The target was a bacterial PIN domain nuclease.

Target sequence: MKKKFLIDTDIIIYWLANKYPSIDLRMKQAGRKSVFISSITVAELYFGAYNSVRKEENLGVAEGLLAKIDIVPFDEKAGKYFGEMKASLKRKGRIISDSDIFIAATAFSNNLILVTNNEEHFGRIKNLTIENWAS

Starting minibinder sequence: QDEDESWSDIREKLSENGSKSLYRSYFRNRLYEEGDYDDEILEDDDDDDDDEEELAELLEEIYEELRKRQ

Predicted structure:
Amino acid sequence: MKKKFLIDTDIIIYWLANKYPSIDLRMKQAGRKSVFISSITVAELYFGAYNSVRKEENLGVAEGLLAKIDIVPFDEKAGKYFGEMKASLKRKGRIISDSDIFIAATAFSNNLILVTNNEEHFGRIKNLTIENWAS
Amino acid sequence: QDEDESWSDIREKLSENGSKSLYRSYFRNRLYEEGDYDDEILEDDDDDDDDEEELAELLEEIYEELRKRQ
Repeated sequence: MKKKFLIDTDIIIYWLANKYPSIDLRMKQAGRKSVFISSITVAELYFGAYNSVRKEENLGVAEGLLAKIDIVPFDEKAGKYFGEMKASLKRKGRIISDSDIFIAATAFSNNLILVTNNEEHFGRIKNLTIENWAS
Repeated sequence: QDEDESWSDIREKLSENGSKSLYRSYFRNRLYEEGDYDDEILEDDDDDDDDEEELAELLEEIYEELRKRQ
């Protein structure tokens, strides 16, 4: 009801491809106004489209989705959390990709629940609230 | 009632072939980024939609196994 979610790129891609019915159920339960994506996910969707054989068709899908979903930009506040998270992960020898840390920092700085199928990697980040809608 | 489209309505209006193609491209690019697979296995100029779905599922399985090894 008052929960708000940042959906990671993998989950958005699974949802587009209709891979997991559980994602559909959770999207419906959350409703239109409680679902967000990071500007990092926007970049990843566009890269996927531009670096594909069916560029025009893939751009149409990406832009059709982006016209309907709220986007959370990566800002200075999230940048501070990015730095803290990456340093902590490096110190512990548990590095995850920069794009994942960008997304986690965006979620944390905006008090959003991060939705991901990669519980192992994101679980390495302390105090990050995560859910997995892919099962 | 006429407030907003549901998420299901939104997805239904998007190209199904485009959504599957984007799925394949995204996971193929993730595999290249990880540097773990031969370019030959990921290089595919096939336009058949059925073959694209099977390739995307294979690429996803490989990607998920790579994540488990990290």

All structures were computed, and effects on binding were inferred from the modelled interfaces rather than measured.

In the first trial, the binder swaps I10L/R28N were predicted to fall behind the starting design, which remained the baseline. Binder Ile10 had rested against target Arg32 and Lys68, and binder Arg28 had hydrogen-bonded to the backbone of target Asn51. The variant could not be placed reliably, so the cause was unclear.

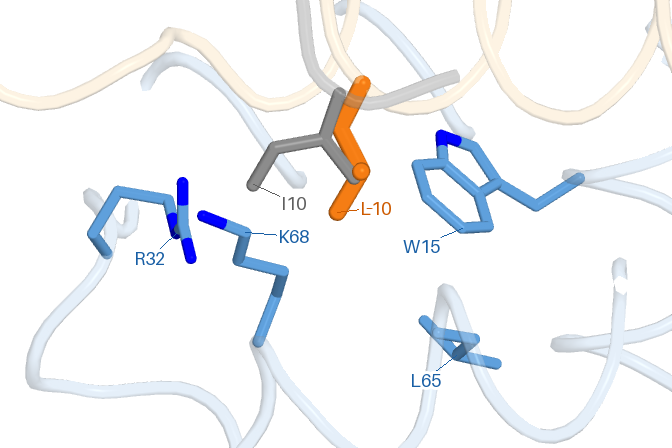
I10L is shown near target Arg32 and Lys68, with the old side chain gray, the new one orange and target residues blue. Dashes in these pictures mark polar contacts in a single prediction; a bond that most other predictions lack is treated as absent in the text.

Binding-wise, the L14F/E64N variant was modelled as about unchanged, and the baseline stood. Binder Phe14 kept leucine's contacts with target Val61 and Gly64 and added Leu16 and Leu65. Binder Asn64 preserved a hydrogen bond to target Tyr14 while removing a negative charge near target Asp10. These apparent gains brought no net benefit.

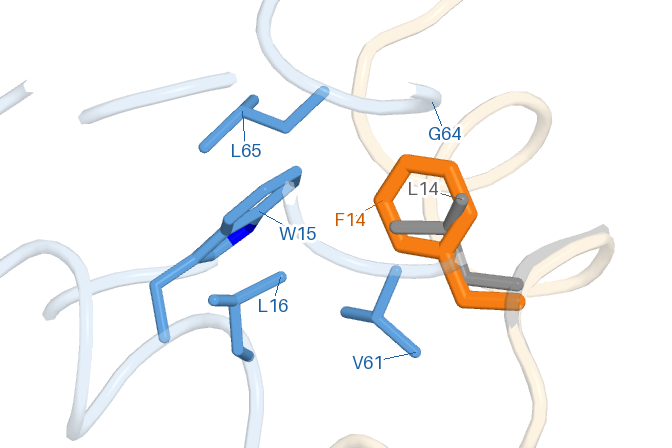
L14F is shown among target Leu16, Val61, Gly64 and Leu65.

All told, Y26D/R67E was predicted to bind far more weakly. Binder Tyr26 had lain against target Thr9, Asp10 and Ile13, hydrogen-bonding to the aspartate, with which binder Arg67 formed a salt bridge. No dependable pose emerged, plausibly because two partners of an acidic residue had themselves become acids.

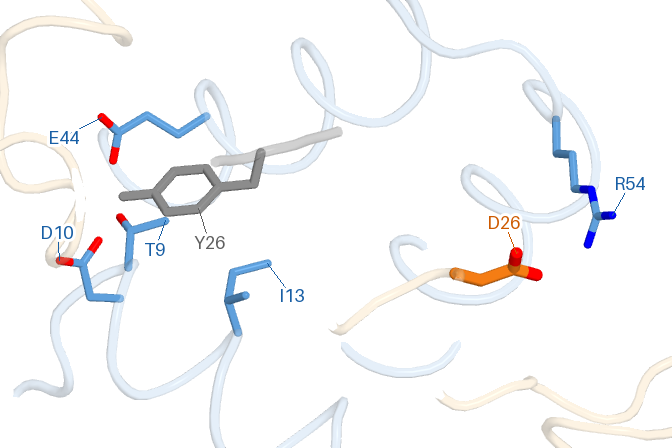
Y26D is overlaid on the earlier pose beside target Thr9, Asp10 and Ile13.

Y23A/E60M was expected to come out ahead, and became the baseline. Binder Tyr23 had covered target Ile13, Tyr14 and Ala17, a patch that alanine only grazed. Binder Met60 gave up glutamate's hydrogen bond to target Tyr14 but lay across Tyr14, Ala17 and Lys19. Methionine may have taken over surface that the ring vacated, though neither swap was tried alone.

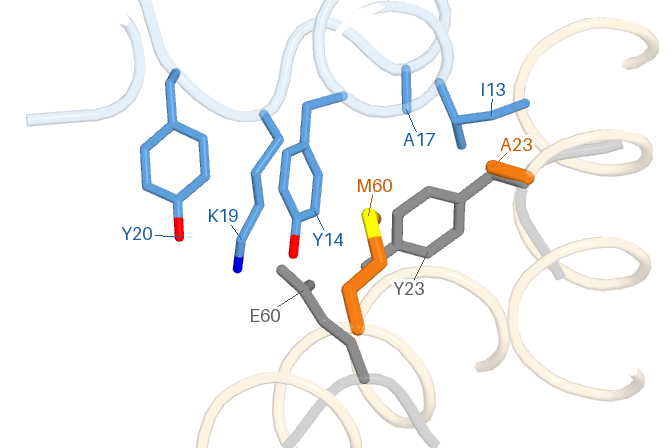
E60M and Y23A are shown with target Ile13, Tyr14, Ala17 and Lys19.

In predicted binding, E5L/D50E/E52I was improved, and all three swaps were kept. Binder Leu5 lost a salt bridge to target Lys68 but retained its backbone hydrogen bond to Arg32. Binder Ile52 leaned on target Arg54 without the former charge pairing, and binder position 50 had no lasting contact either way. The contacts did not explain the gain.

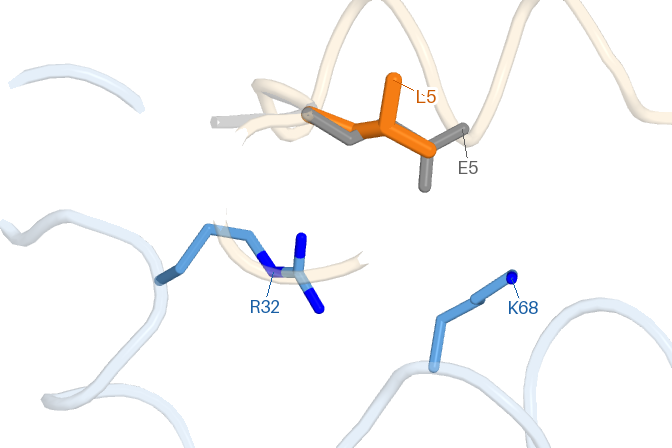
E5L is shown beside target Arg32 and Lys68.

Overall, N17M/D48S was computed to bind more strongly and was carried forward. Binder Asn17 had only brushed target Glu57, whereas methionine settled onto Gly60 and Val61. Binder position 48 remained marginal, so the added nonpolar packing seemed the likelier, though unisolated, cause.

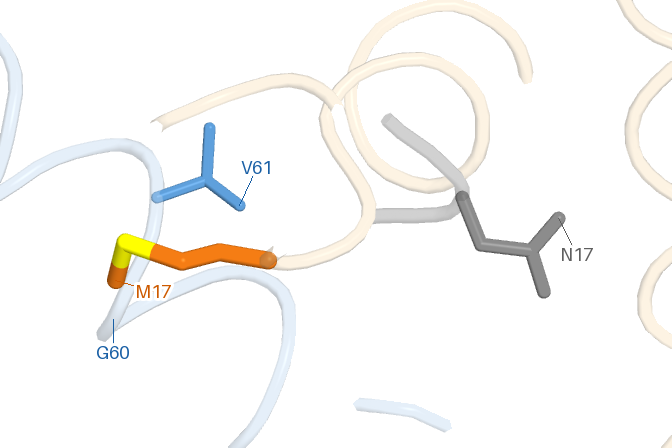
N17M is shown at target Gly60 and Val61, with the old binder overlaid on the new pose.

The next trial, N29S/D45L, was expected to trail the baseline. Binder Ser29 still hydrogen-bonded to target Asn51 but lost asparagine's packing against Phe47. In the binder's loop, Leu45 found no stable partner, and Asp44 let go of target Ser52 and Val53. Either loss could have mattered.

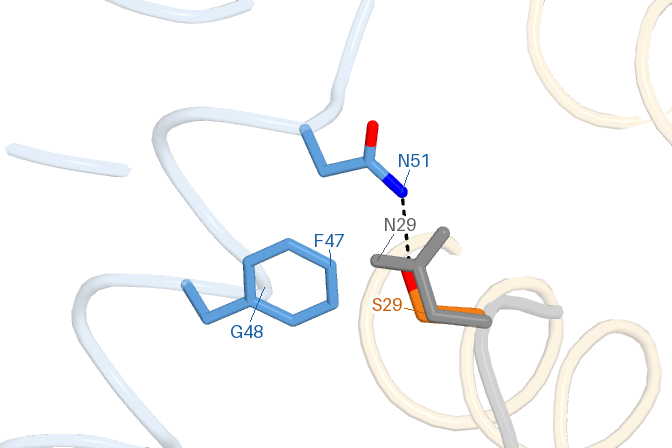
N29S is shown with target Phe47, Gly48 and Asn51.

Modelled binding was severely impaired by A23R/S25A/R67I, which yielded no trustworthy pose. Binder Ser25 and Arg67 had hydrogen-bonded to the target backbone at Gly48 and Asn117, respectively, which nonpolar side chains cannot do. An arginine at binder position 23 may also have crowded the patch around target Ile13 and Ala17.

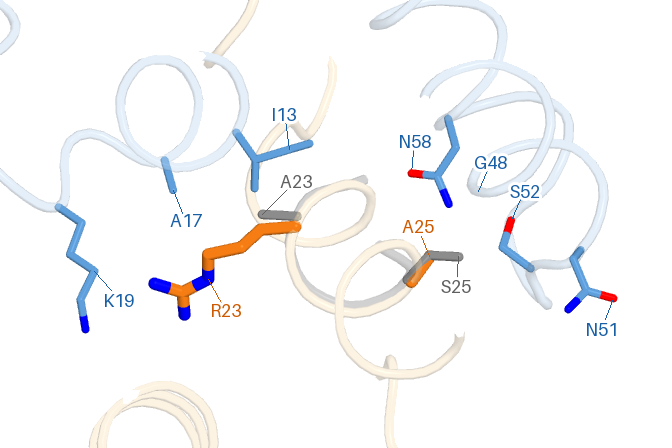
A23R and S25A are shown near target Ile13, Ala17, Gly48 and Asn51.

Taken together, L14A/I52S/R67A was predicted to weaken binding greatly. Binder Ala14 reached only target Val61, where leucine had spanned Leu16, Gly64 and Leu65. Binder Ser52 no longer lay against target Arg54, and binder Ala67 lost the hydrogen bond to target Asn117. The pose shifted, perhaps because three separate supports had shrunk at once.

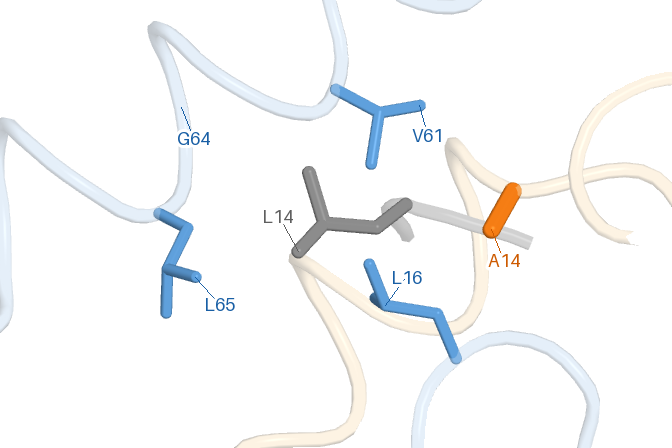
L14A is shown facing target Leu16, Val61, Gly64 and Leu65.

E34M/D46E was expected to come out about level with the baseline and was not adopted. Binder position 34 made no consistent contact with either side chain. Binder Glu46 lost aspartate's salt bridge to target Arg54, suggesting that this pairing contributed little.

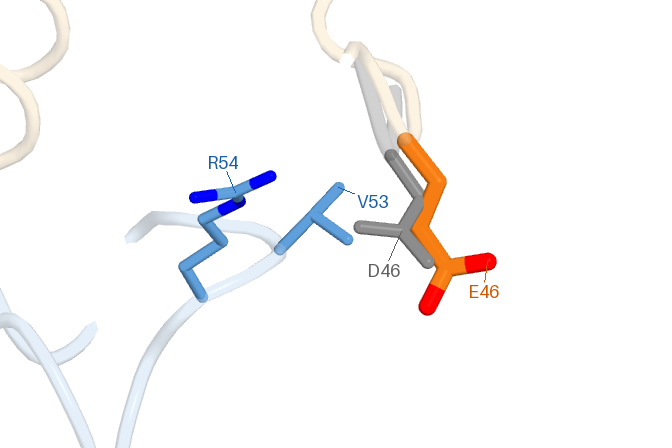
D46E is shown beside target Val53 and Arg54.

Binding-wise, W7N/I10L/E64D was modelled as greatly impaired. Binder Trp7 had nestled among target Trp15, Met27, Arg32, Val35 and Ile69; asparagine managed only packing against Arg32 and a hydrogen bond to the Met27 backbone. Binder Leu10 traded target Arg32 for Trp15 and Leu65, while binder Asp64 exchanged a hydrogen bond to target Asn117 for one to Tyr20. Removing the large ring from its mostly hydrophobic pocket was a plausible cause, though not an isolated one.

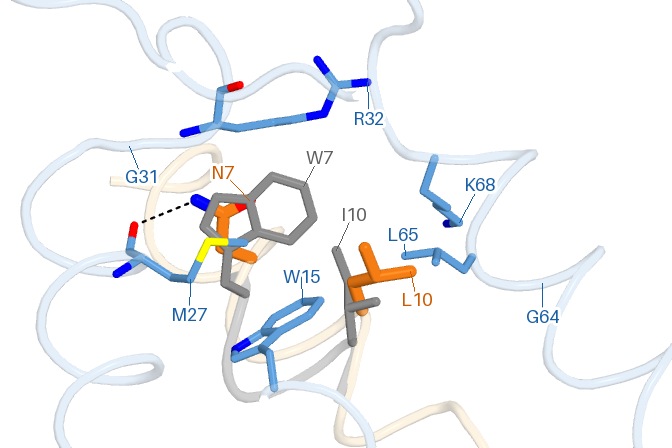
W7N and I10L are shown with target Trp15, Met27, Arg32, Leu65 and Lys68.

All told, S19A/L66V was predicted to bind much as before, and the baseline stayed. Binder Ala19 still touched target Leu16 without serine's hydrogen bond to its backbone, so that bond appeared dispensable. Binder position 66 had no regular target partner.

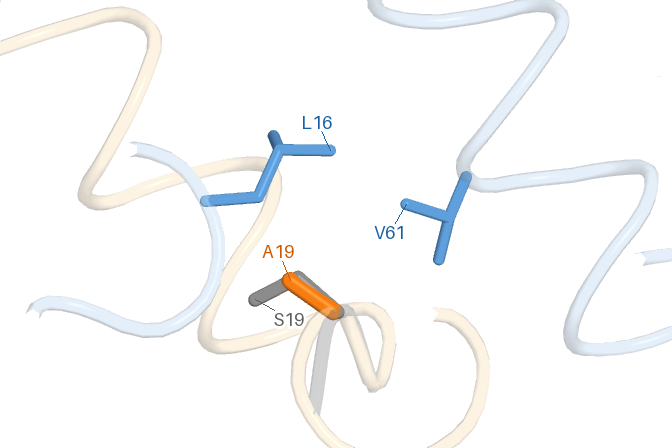
S19A is shown next to target Leu16 and Val61.

R28K/D45R/E64K was expected to finish behind the baseline. Binder positions 28 and 45 stayed at the fringe of the interface. Binder Lys64 lost glutamate's hydrogen bonds to target Tyr14 and Asn117, and binder Arg67 lost contacts with target Asn117 and Asn118. The charge reversal may have unsettled this end of the third helix.

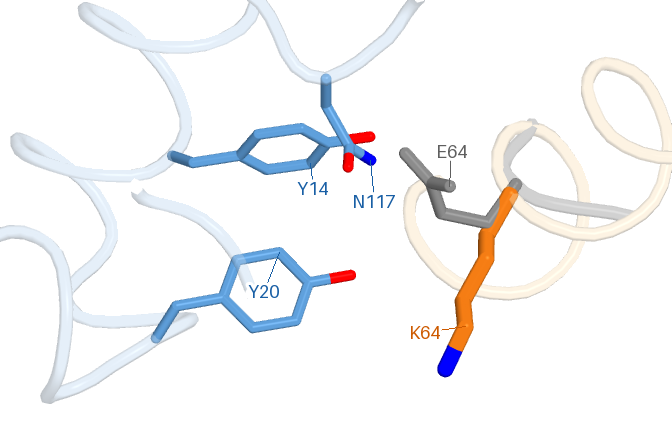
E64K is shown with target Tyr14, Tyr20 and Asn117.

Computed binding was impaired in the L14M/F27Y/R28K trial. Binder Met14 kept leucine's contacts and added target Val61, while binder Lys28 held no steady contact. The hydroxyl of binder Tyr27 hydrogen-bonded to target Asp10, but binder Tyr26 lost its own hold on that residue. The new bond may therefore have displaced a more useful one.

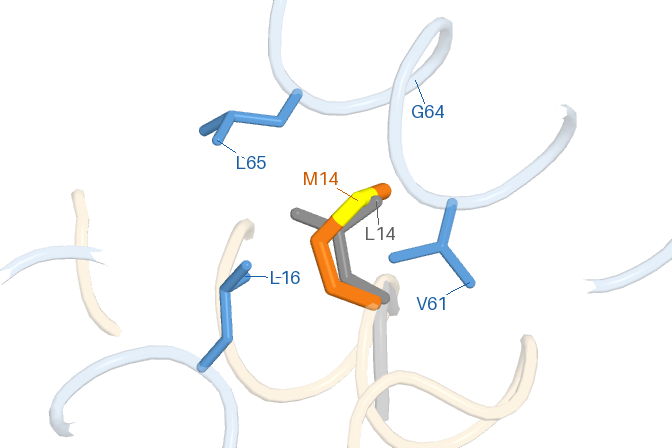
L14M is shown among target Leu16, Val61, Gly64 and Leu65.

On balance, S19A/D36Y/R69Q was predicted to bind more strongly, and became the baseline. Binder Ala19 again rested on target Leu16, while binder Tyr36 and Gln69, like their predecessors, made no lasting target contact. Since S19A had appeared in a neutral trial, an indirect effect of the other swaps was possible, but the contacts offered no explanation.

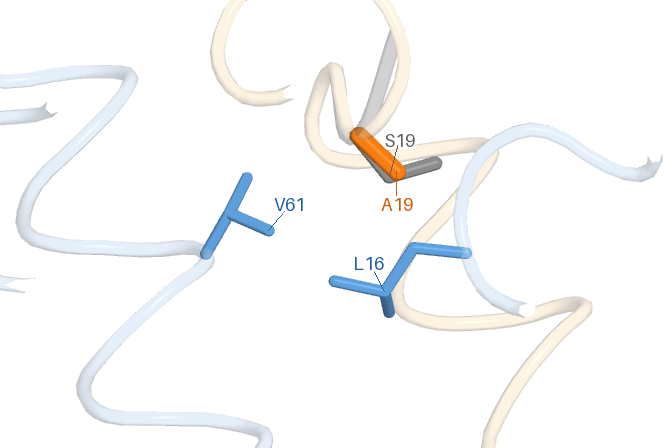
S19A is shown against target Leu16 and Val61.

D2E/I10Q was expected to fall short of the baseline. Binder Asp2 had formed a salt bridge with target Lys68 and a backbone hydrogen bond to Arg32; glutamate kept neither, despite its identical charge. Binder Gln10 retained isoleucine's partners, but binder Met17 came away from target Gly60 and Val61, hinting at a disturbance along the first helix.

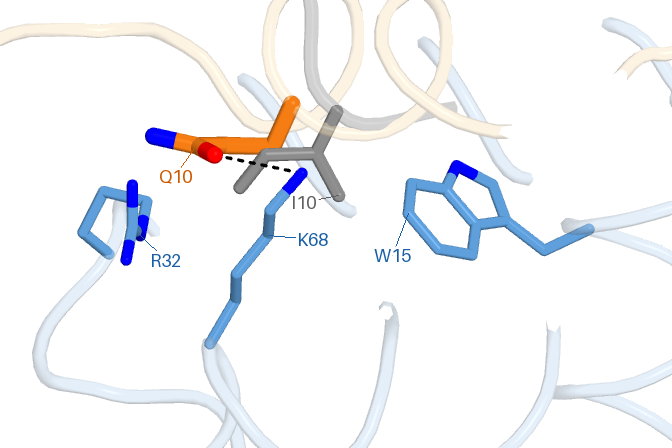
I10Q is shown with target Trp15, Arg32 and Lys68.

In modelled binding, L5Y/L14V/N29Q was heavily impaired. Binder Tyr5 lost the backbone hydrogen bond to target Arg32, and binder Asp2 also disengaged. The shorter binder Val14 reached only target Val61, as alanine had, while binder Gln29 kept target Phe47 but lost the hydrogen bond to Asn51. Any of these might have contributed.

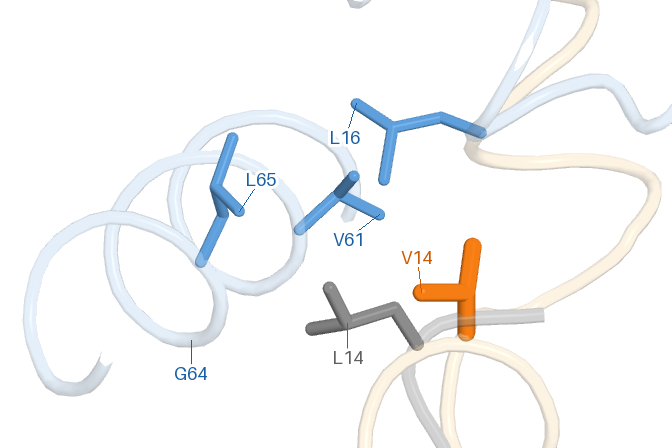
L14V is shown facing target Leu16, Val61, Gly64 and Leu65.

The best design overall carried E5L/N17M/S19A/Y23A/D36Y/D48S/D50E/E52I/E60M/R69Q. It was predicted to bind far better than the starting design, through a confidently modelled interface.

Final sequence: QDEDLSWSDIREKLSEMGAKSLARSYFRNRLYEEGYYDDEILEDDDDSDEDIEELAELLMEIYEELRKQQ

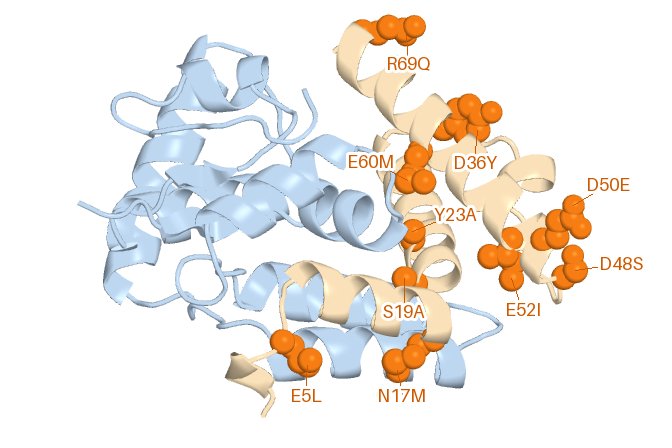
The final complex is shown with the target pale blue, the binder pale orange and the changed side chains as orange spheres.

The predictions favored a binder whose first helix presented substantial nonpolar side chains: Trp7 in the pocket around target Trp15 and Met27, Ile10 against target Arg32 and Lys68, leucine or similar bulk at position 14 to reach target Leu16 and Leu65, and Met17 over target Gly60 and Val61. They also favored a small binder Ala23 paired with Met60 near target Tyr14 and Ala17.

The preferred polar contacts joined binder Tyr26 and Arg30 to target Asp10, binder Ser25 and Asn29 to target Gly48 and Asn51, and binder Glu64 and Arg67 to target Tyr14, Asn117 and Asn118. Some salt bridges to target Arg54 appeared expendable. Although the swaps always came in groups, the predictions argued against shrinking binder positions 7 or 14, placing acids at 26 and 67, reversing the charge at 64, or replacing Asn29 or Arg67.